A patch of exposed hydrophobic side chains bordered by arginines poses a double problem: a binder has to cover the greasy surface while accommodating the charges and backbone groups around it. Here the patch belongs to a barstar family protein from Streptomyces, and an 81-residue minibinder meets it with two helices.

Target sequence: MRISPWVHVVPEQGAVPVDLLLPMTGRTYVVRLDGREMGDTDAVFMQFYDGLRLPDYFGWNWNALFDCLRDLHWLPAEHYVLIIEATDEILPGDPAGQRLLFETLVRAGRRWSRTRRSDGVDLSRLVIVMSCAAASVANLREQLRMCWDEGEGGRVILVESDLDGVIPSGSSQA

Starting binder: LSEMVKRFRAKVDEIRAVAEEMKRAGNVMEETKNFFLSIAYLFEEDTIHYLEKNPDMAEEDREELERVLREVREIIAEVEQ

Predicted starting complex, target first:
């Protein structure tokens, strides 16, 4: 299952070096976060705050994190690579928090995937790479798939703004 | 060759080496394959943009980049099959 070219799940011991993502030209900001240091929600926000140098008025909630991830203009770069290691160790015992984090990352990746720069030469882009133990890849992939499919079957999000249907039964229409 | 073109050559060579290692391993997860393909597509896009942005480059540089572009397209096709 493919999420998008901008959001990836990989095993930590994979054959593909992450540095191959780096663009040939342009400034790239690379941030590496450690899921082992994300034991609770405050620790998650602290990792992002420090790693992405979030503004002092960061609101320390999930919507504030999404707003920062879709923007990043205070980091002087054309490209952004966010690497989150040990993603299977984030927020242990807190599946609701894990879902909120993953939804936030997927929303950010989707937002950037729809963005086009007017100069037409270099696309400003954010790439998110989540690594985990190989045994955890299938579970993480499934969690991200559900977040990406927004409103499908699970009614995770009632989506009215993105043209993705969330109510299945109305198949006949005008 | 310009230094930038040598860097494109070096990177497509590295991309090929990774593709060959994935093939030899034979047990590559779909997610690893998709990640590799995203890298290769982004590199292809970078190569195309560089050619477009530098229309006055030396002929030997342009010819080398066109070879690099063909090579990454071949690698993509091989991995996708």
């Amino acid at each position: 299952m493919r999420i998008s070219p901008w959001v990836h799940v990989v095993p930590e011991q994979g054959a593909v070096p992450v540095d191959l993502l780096l663009p040939m030209t342009g400034r790239t900001y690379v941030v590496r976060l450690d899921g082992r240091e994300m034991g609770d929600t405050d620790a998650v926000f602290m990792q992002f705050y420090d790693g992405l140098r979030l503004p002092d008025y960061f609101g320390w909630n999930w919507n504030a994190l999404f707003d920062c991830l879709r923007d990043l203009h205070w980091l002087p770069a054309e490209h952004y690579v966010l690497i989150i290691e040990a993603t299977d160790e984030i927020l242990p015992g807190d599946p609701a928090g894990q879902r909120l984090l993953f939804e936030t990352l997927v929303r950010a990746g989707r937002r950037w995937s729809r963005t086009r720069r007017s100069d037409g030469v270099d696309l400003s882009r954010l790439v998110i790479v989540m690594s985990c133990a190989a045994a955890s890849v299938a579970n993480l992939r499934e969690q991200l798939r559900m977040c990406w499919d927004e409103g499908e079957g699970g009614r995770v999000i009632l989506v009215e703004s993105d043209l993705d249907g969330v109510i299945p039964s109305g198949s006949s229409q005008a | 060759l310009s230094e930038m073109v040598k860097r494109f050559r070096a990177k497509v060579d590295e991309i090929r080496a990774v593709a060959e290692e994935m093939k030899r391993a034979g047990n590559v997860m779909e997610e690893t394959k998709n990640f590799f393909l995203s890298i290769a597509y982004l590199f292809e896009e970078d190569t195309i943009h560089y050619l477009e942005k530098n229309p006055d480059m030396a002929e030997e540089d342009r010819e080398e980049l066109e070879r690099v572009l063909r090579e990454v397209r071949e690698i993509i096709a091989e991995v996708e099959q």

All structures and effects described here come from computation, not from experiment. Each step makes two replacements in the parent sequence, the best binder so far, and they carry forward only if predicted binding improves.

## Step 1: E31K/F35M

Does E31K/F35M leave binding intact? No, it is predicted to impair binding severely. On binder helix 2, E31 forms a salt bridge with target R141, which lysine trades for backbone hydrogen bonds. Binder F35 lies across target H8, V10, V16, V18, L21 and V129, whereas methionine misses V16 and V18, and the binder shifts. Both the reversed charge and the missing ring may contribute.

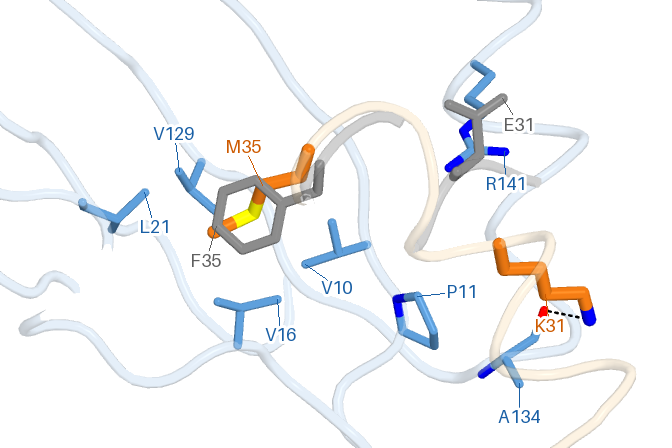
E31K/F35M near target V10, V16, L21 and R141, with old side chains gray, new ones orange and target residues blue. In every panel, a dashed line is a polar contact in that particular model; the text counts only contacts that most of the models share.

## Step 2: R7L/E31D

Would R7L/E31D strengthen the binder's grip? No, the modelled grip weakens. Position 7 on helix 1 only grazes target M24 either way. The shorter D31 still pairs with target R141 but no longer reaches V137, and binder D46 loses its salt bridge to target R125.

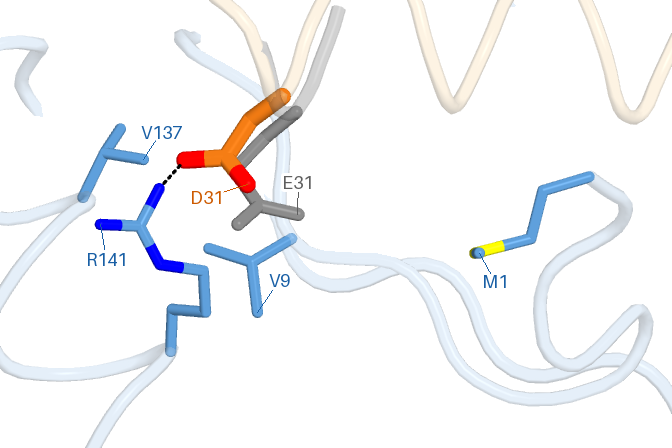
E31D beside target V137 and R141.

## Step 3: F8R/F36N

Should you expect F8R/F36N to leave binding intact, or change it? Expect a change, much for the worse. In the parent sequence, F8 on helix 1 rests against target M24, and F36 on helix 2 brushes target V16. The variant cannot be placed reliably, so its contacts are unknown. Making both positions polar may disturb the interface or the binder's own fold.

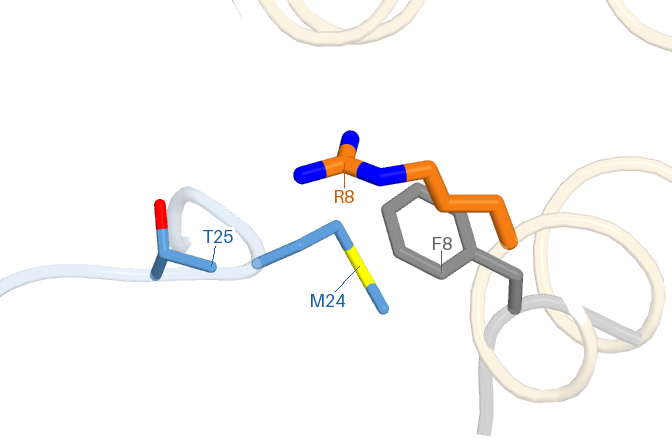
F8R beside target M24 and T25.

## Step 4: E45P/K53R

Does E45P/K53R favour or disfavour binding? It disfavours predicted binding. Both helix 2 positions begin at the fringe of the interface. P45 meets target V121 and R53 finds no lasting partner, while binder L42 and D46 lose their contacts with target R125. Proline lacks the backbone hydrogen that a helix relies on, so local distortion is a plausible cause.

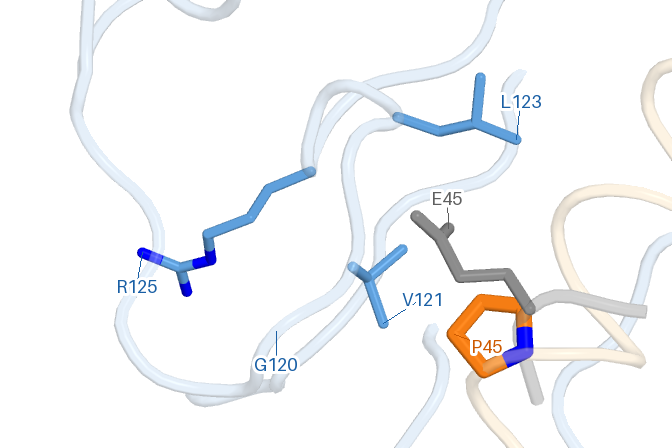
E45P near target V121, L123 and R125.

## Step 5: F8A/L42R

Does binding stay intact with F8A/L42R? No, it is computed to suffer. Binder A8 still touches target M24, but position 42 on helix 2 moves from target R125 to L123. The binder shifts, breaking the salt bridge from its D46 to target R125. An arginine may be unwelcome so near another, and alanine offers less nonpolar surface than phenylalanine.

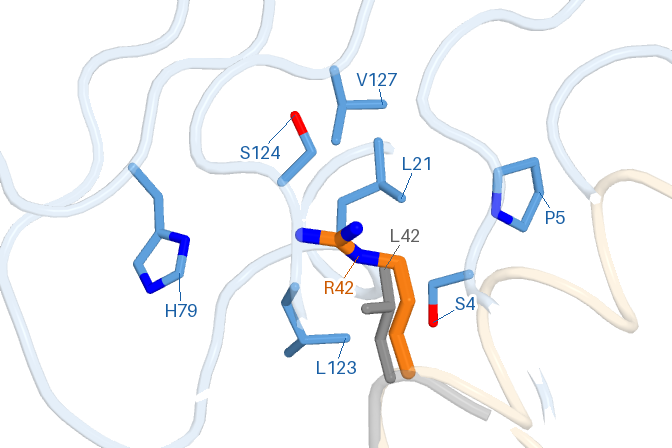
L42R among target L21, H79, L123 and V127.

## Step 6: F35I/E45Q

Would F35I/E45Q tighten the binder's hold? No, the predicted hold loosens. Binder I35 fails to reach target V18 and V129, suggesting that a branched side chain covers this surface less well than a ring. Binder Q45 gains contact with target V121 and L123, but the binder moves, and its L42 and D46 part from target R125.

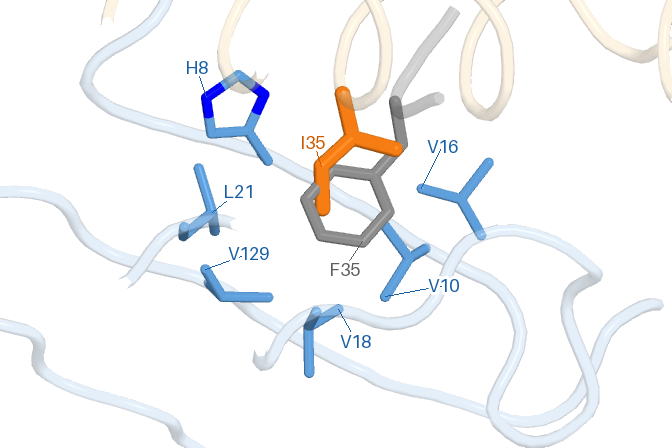
F35I facing target H8, V10, V16, V18, L21 and V129.

## Step 7: E30T/F35W

Should you expect E30T/F35W to preserve binding or alter it? Expect it to alter binding for the worse. Position 30 has no stable target partner before or after. Binder W35 keeps all of phenylalanine's partners and adds a hydrogen bond to the backbone of target V16. Although binder M29 loses target V137, the contacts do not clearly explain the decline.

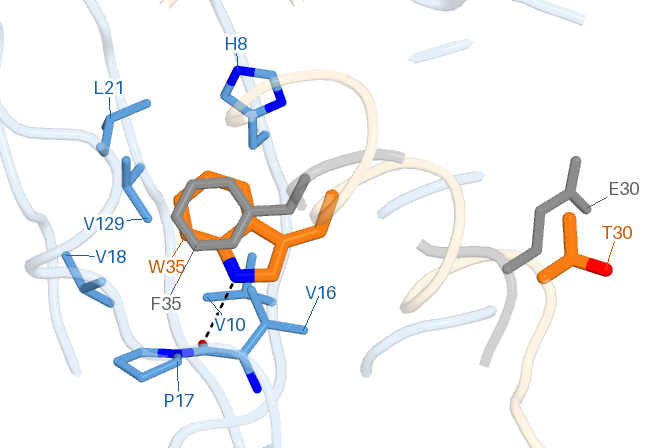
E30T/F35W with target H8, V10, V16, L21 and V129.

## Step 8: M22L/S38T

Is M22L/S38T favourable or unfavourable for binding? It is predicted to be favourable, and both replacements enter the parent sequence. On helix 1, L22 settles against target V16, which methionine only skims. On helix 2, T38 turns serine's faint contact with target H8 into close contact and a hydrogen bond, while binder L42 gains target W6. Threonine's extra methyl may add packing and orient the hydroxyl, though either replacement could account for the gain.

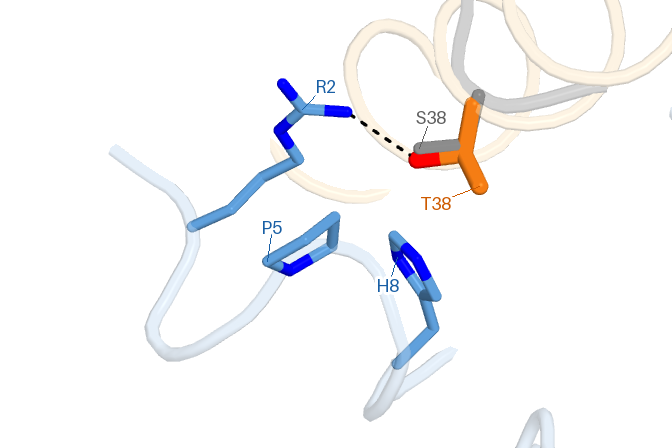
S38T beside target R2, P5 and H8.

## Step 9: L37I/E45Q

Does L37I/E45Q leave binding intact? No, it impairs modelled binding. In the new parent sequence, E45 forms salt bridges with target R116 and R125, whereas neutral Q45 holds on to nothing. Binder I37 gives up a marginal contact with target R2, and binder D46 loses target R125. The target's arginines appear to favour an acidic neighbour here.

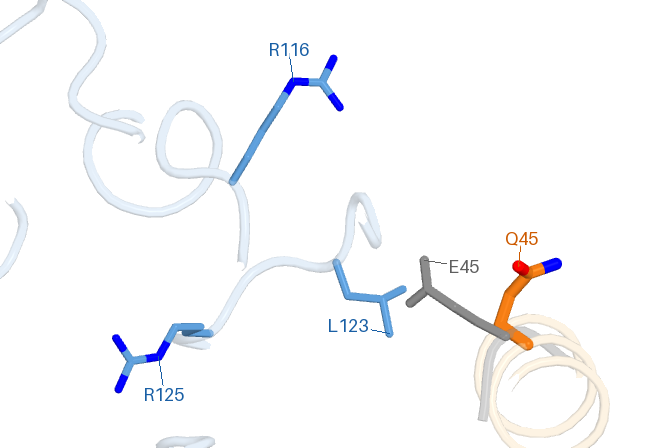
E45Q near target R116, L123 and R125.

## Step 10: L42F/H49F

Would L42F/H49F strengthen the grip? No, predicted binding stays roughly where it is, and the parent sequence stands. Binder F42 keeps target R125 and exchanges W6 for L21 and V127. Farther along helix 2, F49 adds target V121 and D122 to histidine's contact with L123. Touching more residues need not bring a net benefit.

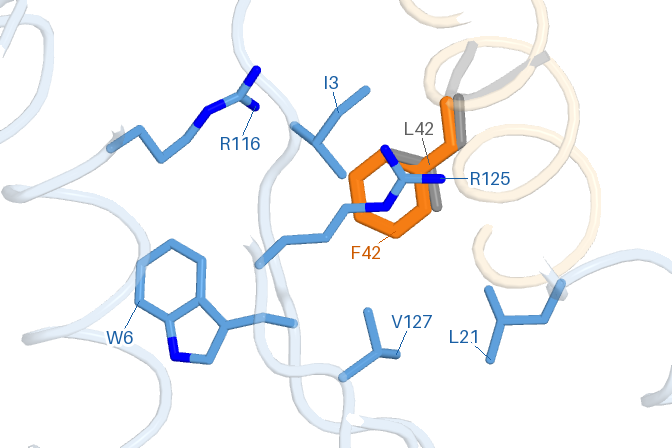
L42F among target W6, L21, R125 and V127.

## Step 11: M29Y/F35D

Should you expect M29Y/F35D to leave binding as it is, or change it? Expect a large change for the worse. Binder D35 abandons phenylalanine's whole patch for a salt bridge with target R141. In the binder's loop, Y29 loses methionine's contact with target V137, and binder L22 leaves target V16. An ion pair probably cannot repay the loss of so much nonpolar contact.

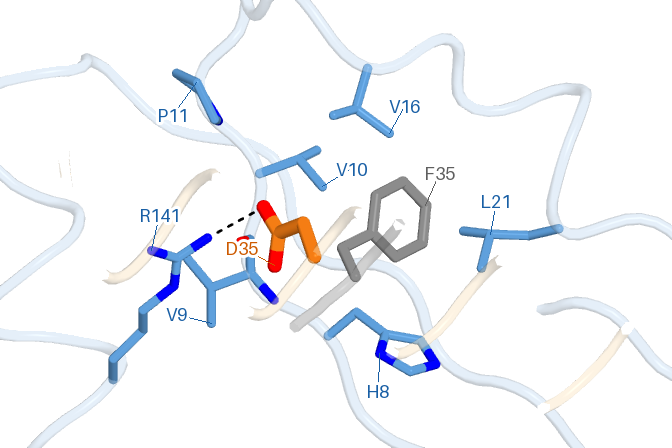
F35D with target H8, V10, V16, L21 and R141.

## Step 12: R7A/T47I

Does R7A/T47I favour or disfavour binding? It favours computed binding, and both replacements join the parent sequence. Binder A7, like arginine, only grazes target M24, and position 47 on helix 2 has no regular target contact either way. Elsewhere, binder T32 gains a hydrogen bond to target R141 as binder E31 loses its salt bridge there, and binder D46 reaches target P23. Direct contacts do not explain the gain, which may arise within the binder's own helices.

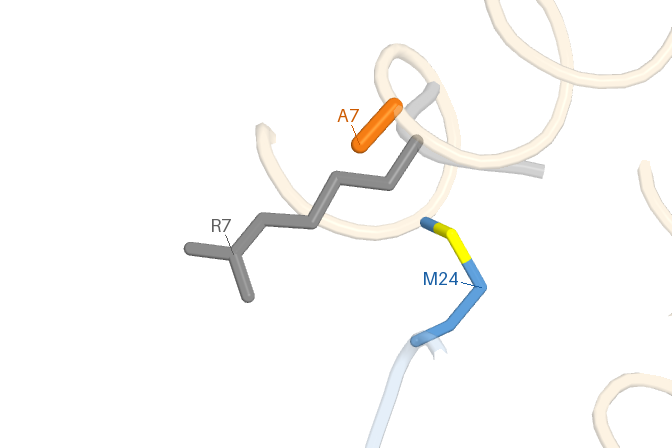
R7A near target M24.

## Step 13: I39D/D46Y

Is binding left intact by I39D/D46Y? No, it is predicted to be badly impaired. In the parent sequence, I39 on helix 2 covers target L20 and L21, while D46 hydrogen-bonds to the backbone of target M24. No dependable arrangement emerges for the variant. Pressing a charge against leucines and putting a bulky ring in place of a compact hydrogen-bonding group could both be costly.

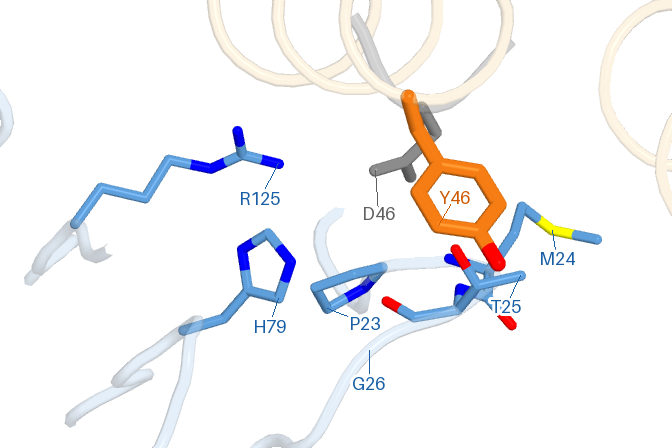
D46Y, laid onto the parent's pose, near target P23, M24, T25 and R125.

## Step 14: I39Y/E45Q

Would I39Y/E45Q give a firmer grip? No, the predicted grip is far weaker. The parent's I39 sits against target L20 and L21, and its E45 pairs with target R125, but the variant's placement is too uncertain to assign contacts. E45Q accompanies milder setbacks in steps 6 and 9, hinting that tyrosine fits poorly at 39, although those steps use different parents.

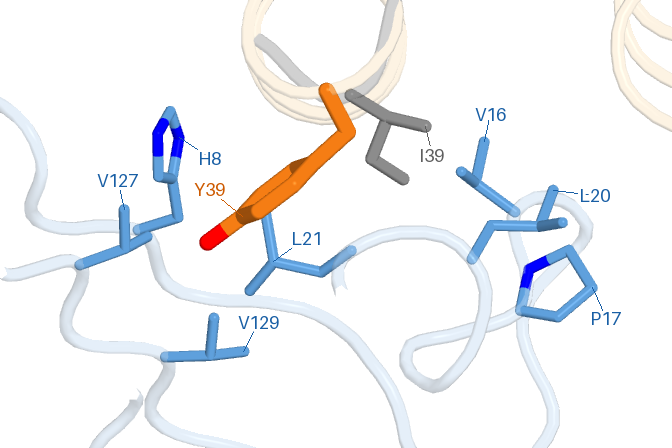
I39Y, superimposed on the parent's pose, near target V16, L20 and L21.

## Step 15: L22V/Y41E

Should you expect L22V/Y41E to maintain binding or change it? Expect a change for the worse. The shorter binder V22 scarcely reaches target V16, which binder F36 also loses. On helix 2, Y41 lies against target R2 and I3, whereas glutamate makes only a salt bridge with R2. The lost packing seems to outweigh the added charge pairing.

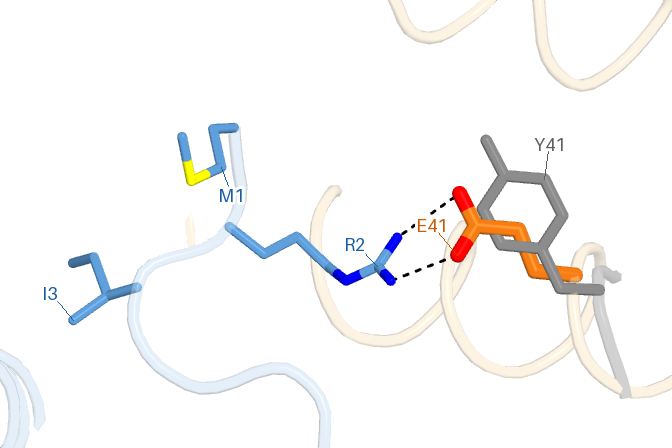
Y41E beside target M1, R2 and I3.

## Step 16: E14A/F35L

Does E14A/F35L help or hinder binding? It is modelled to hinder it. On helix 1, A14 retains little of glutamate's contact with target L20. Binder L35 picks up target L21 but drops V18 and V129, while binder L22 and F36 lose target V16. Thinner coverage of the hydrophobic patch is a likely reason.

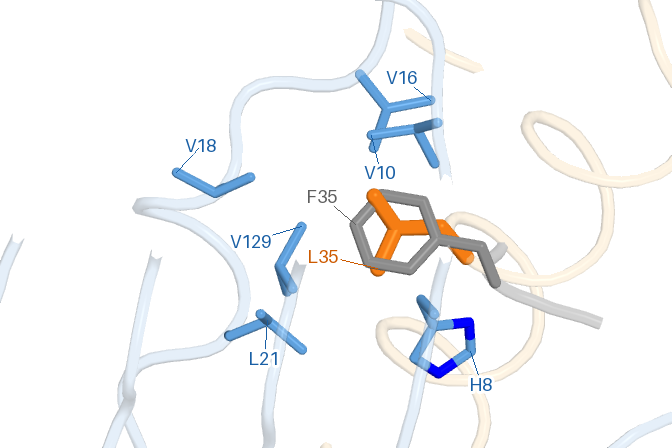
F35L facing target H8, V10, V16, V18, L21 and V129.

## Step 17: F35L/L42F

Does F35L/L42F leave binding intact? No, predicted binding falls sharply. Binder L35 keeps only target H8 and V16, while binder F42 leaves target W6 for L21, H79, V81, L123 and V127. A well-surrounded ring at 42 apparently cannot stand in for the ring at 35.

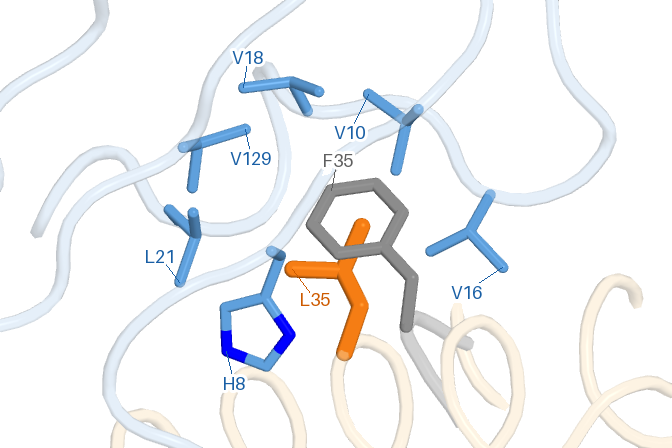
F35L with target H8, V10, V16, V18 and V129.

## Step 18: F8T/F43R

Would F8T/F43R strengthen the binder's hold? No, the computed hold weakens greatly. Both binder phenylalanines lean on target M24. Their replacements still touch it, and R43 on helix 2 adds a hydrogen bond to the backbone of target L21, but it also brings positive charge close to target R125. The binder shifts, and its K11 lets go of target L20. Repulsion and the loss of aromatic cover may both matter.

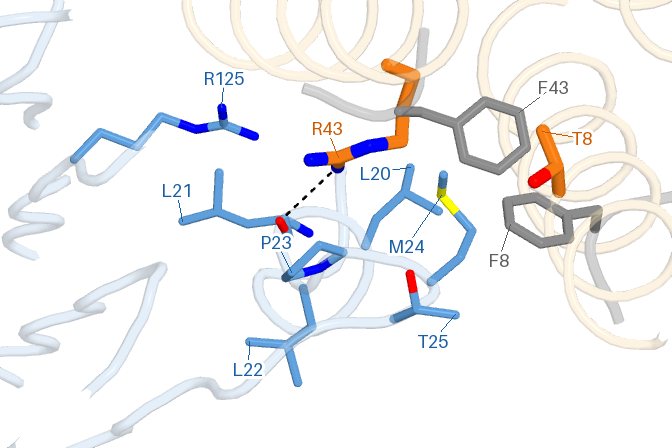
F8T/F43R around target L21, P23, M24 and R125.

## What this target wants

The best design carries R7A/M22L/S38T/T47I. It has a confidently modelled interface and is predicted to bind far better than the starting binder.

Final binder: LSEMVKAFRAKVDEIRAVAEELKRAGNVMEETKNFFLTIAYLFEEDIIHYLEKNPDMAEEDREELERVLREVREIIAEVEQ

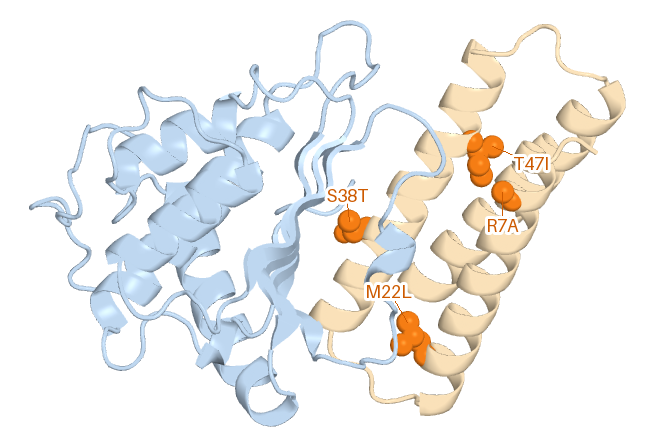
The final complex, with the target pale blue, the binder pale orange and the side chains of R7A/M22L/S38T/T47I as orange spheres.

Because the replacements come in pairs, preferences at single positions are inferences. The predictions favour a hydrophobic centre, with binder F35 spanning target H8, V10, V16, V18 and V129, and binder I39 covering target L20 and L21. Around it, they favour binder L22 and F36 against target V16, the rings of binder F8 and F43 against target M24, and binder Y41 along target R2 and I3. Binder position 42 takes leucine, and seems to tolerate phenylalanine alongside H49F.

At the edges, the favoured design uses hydrogen bonds from binder T38 to target H8, from binder T32 to target R141, and from binder K11 and D46 to the target backbone at L20, L22 and M24. The binder's acidic E44 and E45 pair with target R2 and R125. Binder A7 and I47 are favoured together despite making almost no target contact.

The predictions argue against replacing binder F35, even with another hydrophobic residue, and against shortening L22, neutralising E45 or putting proline in helix 2. They also discourage polar or charged side chains in the hydrophobic centre, and positive charges facing the target's arginines.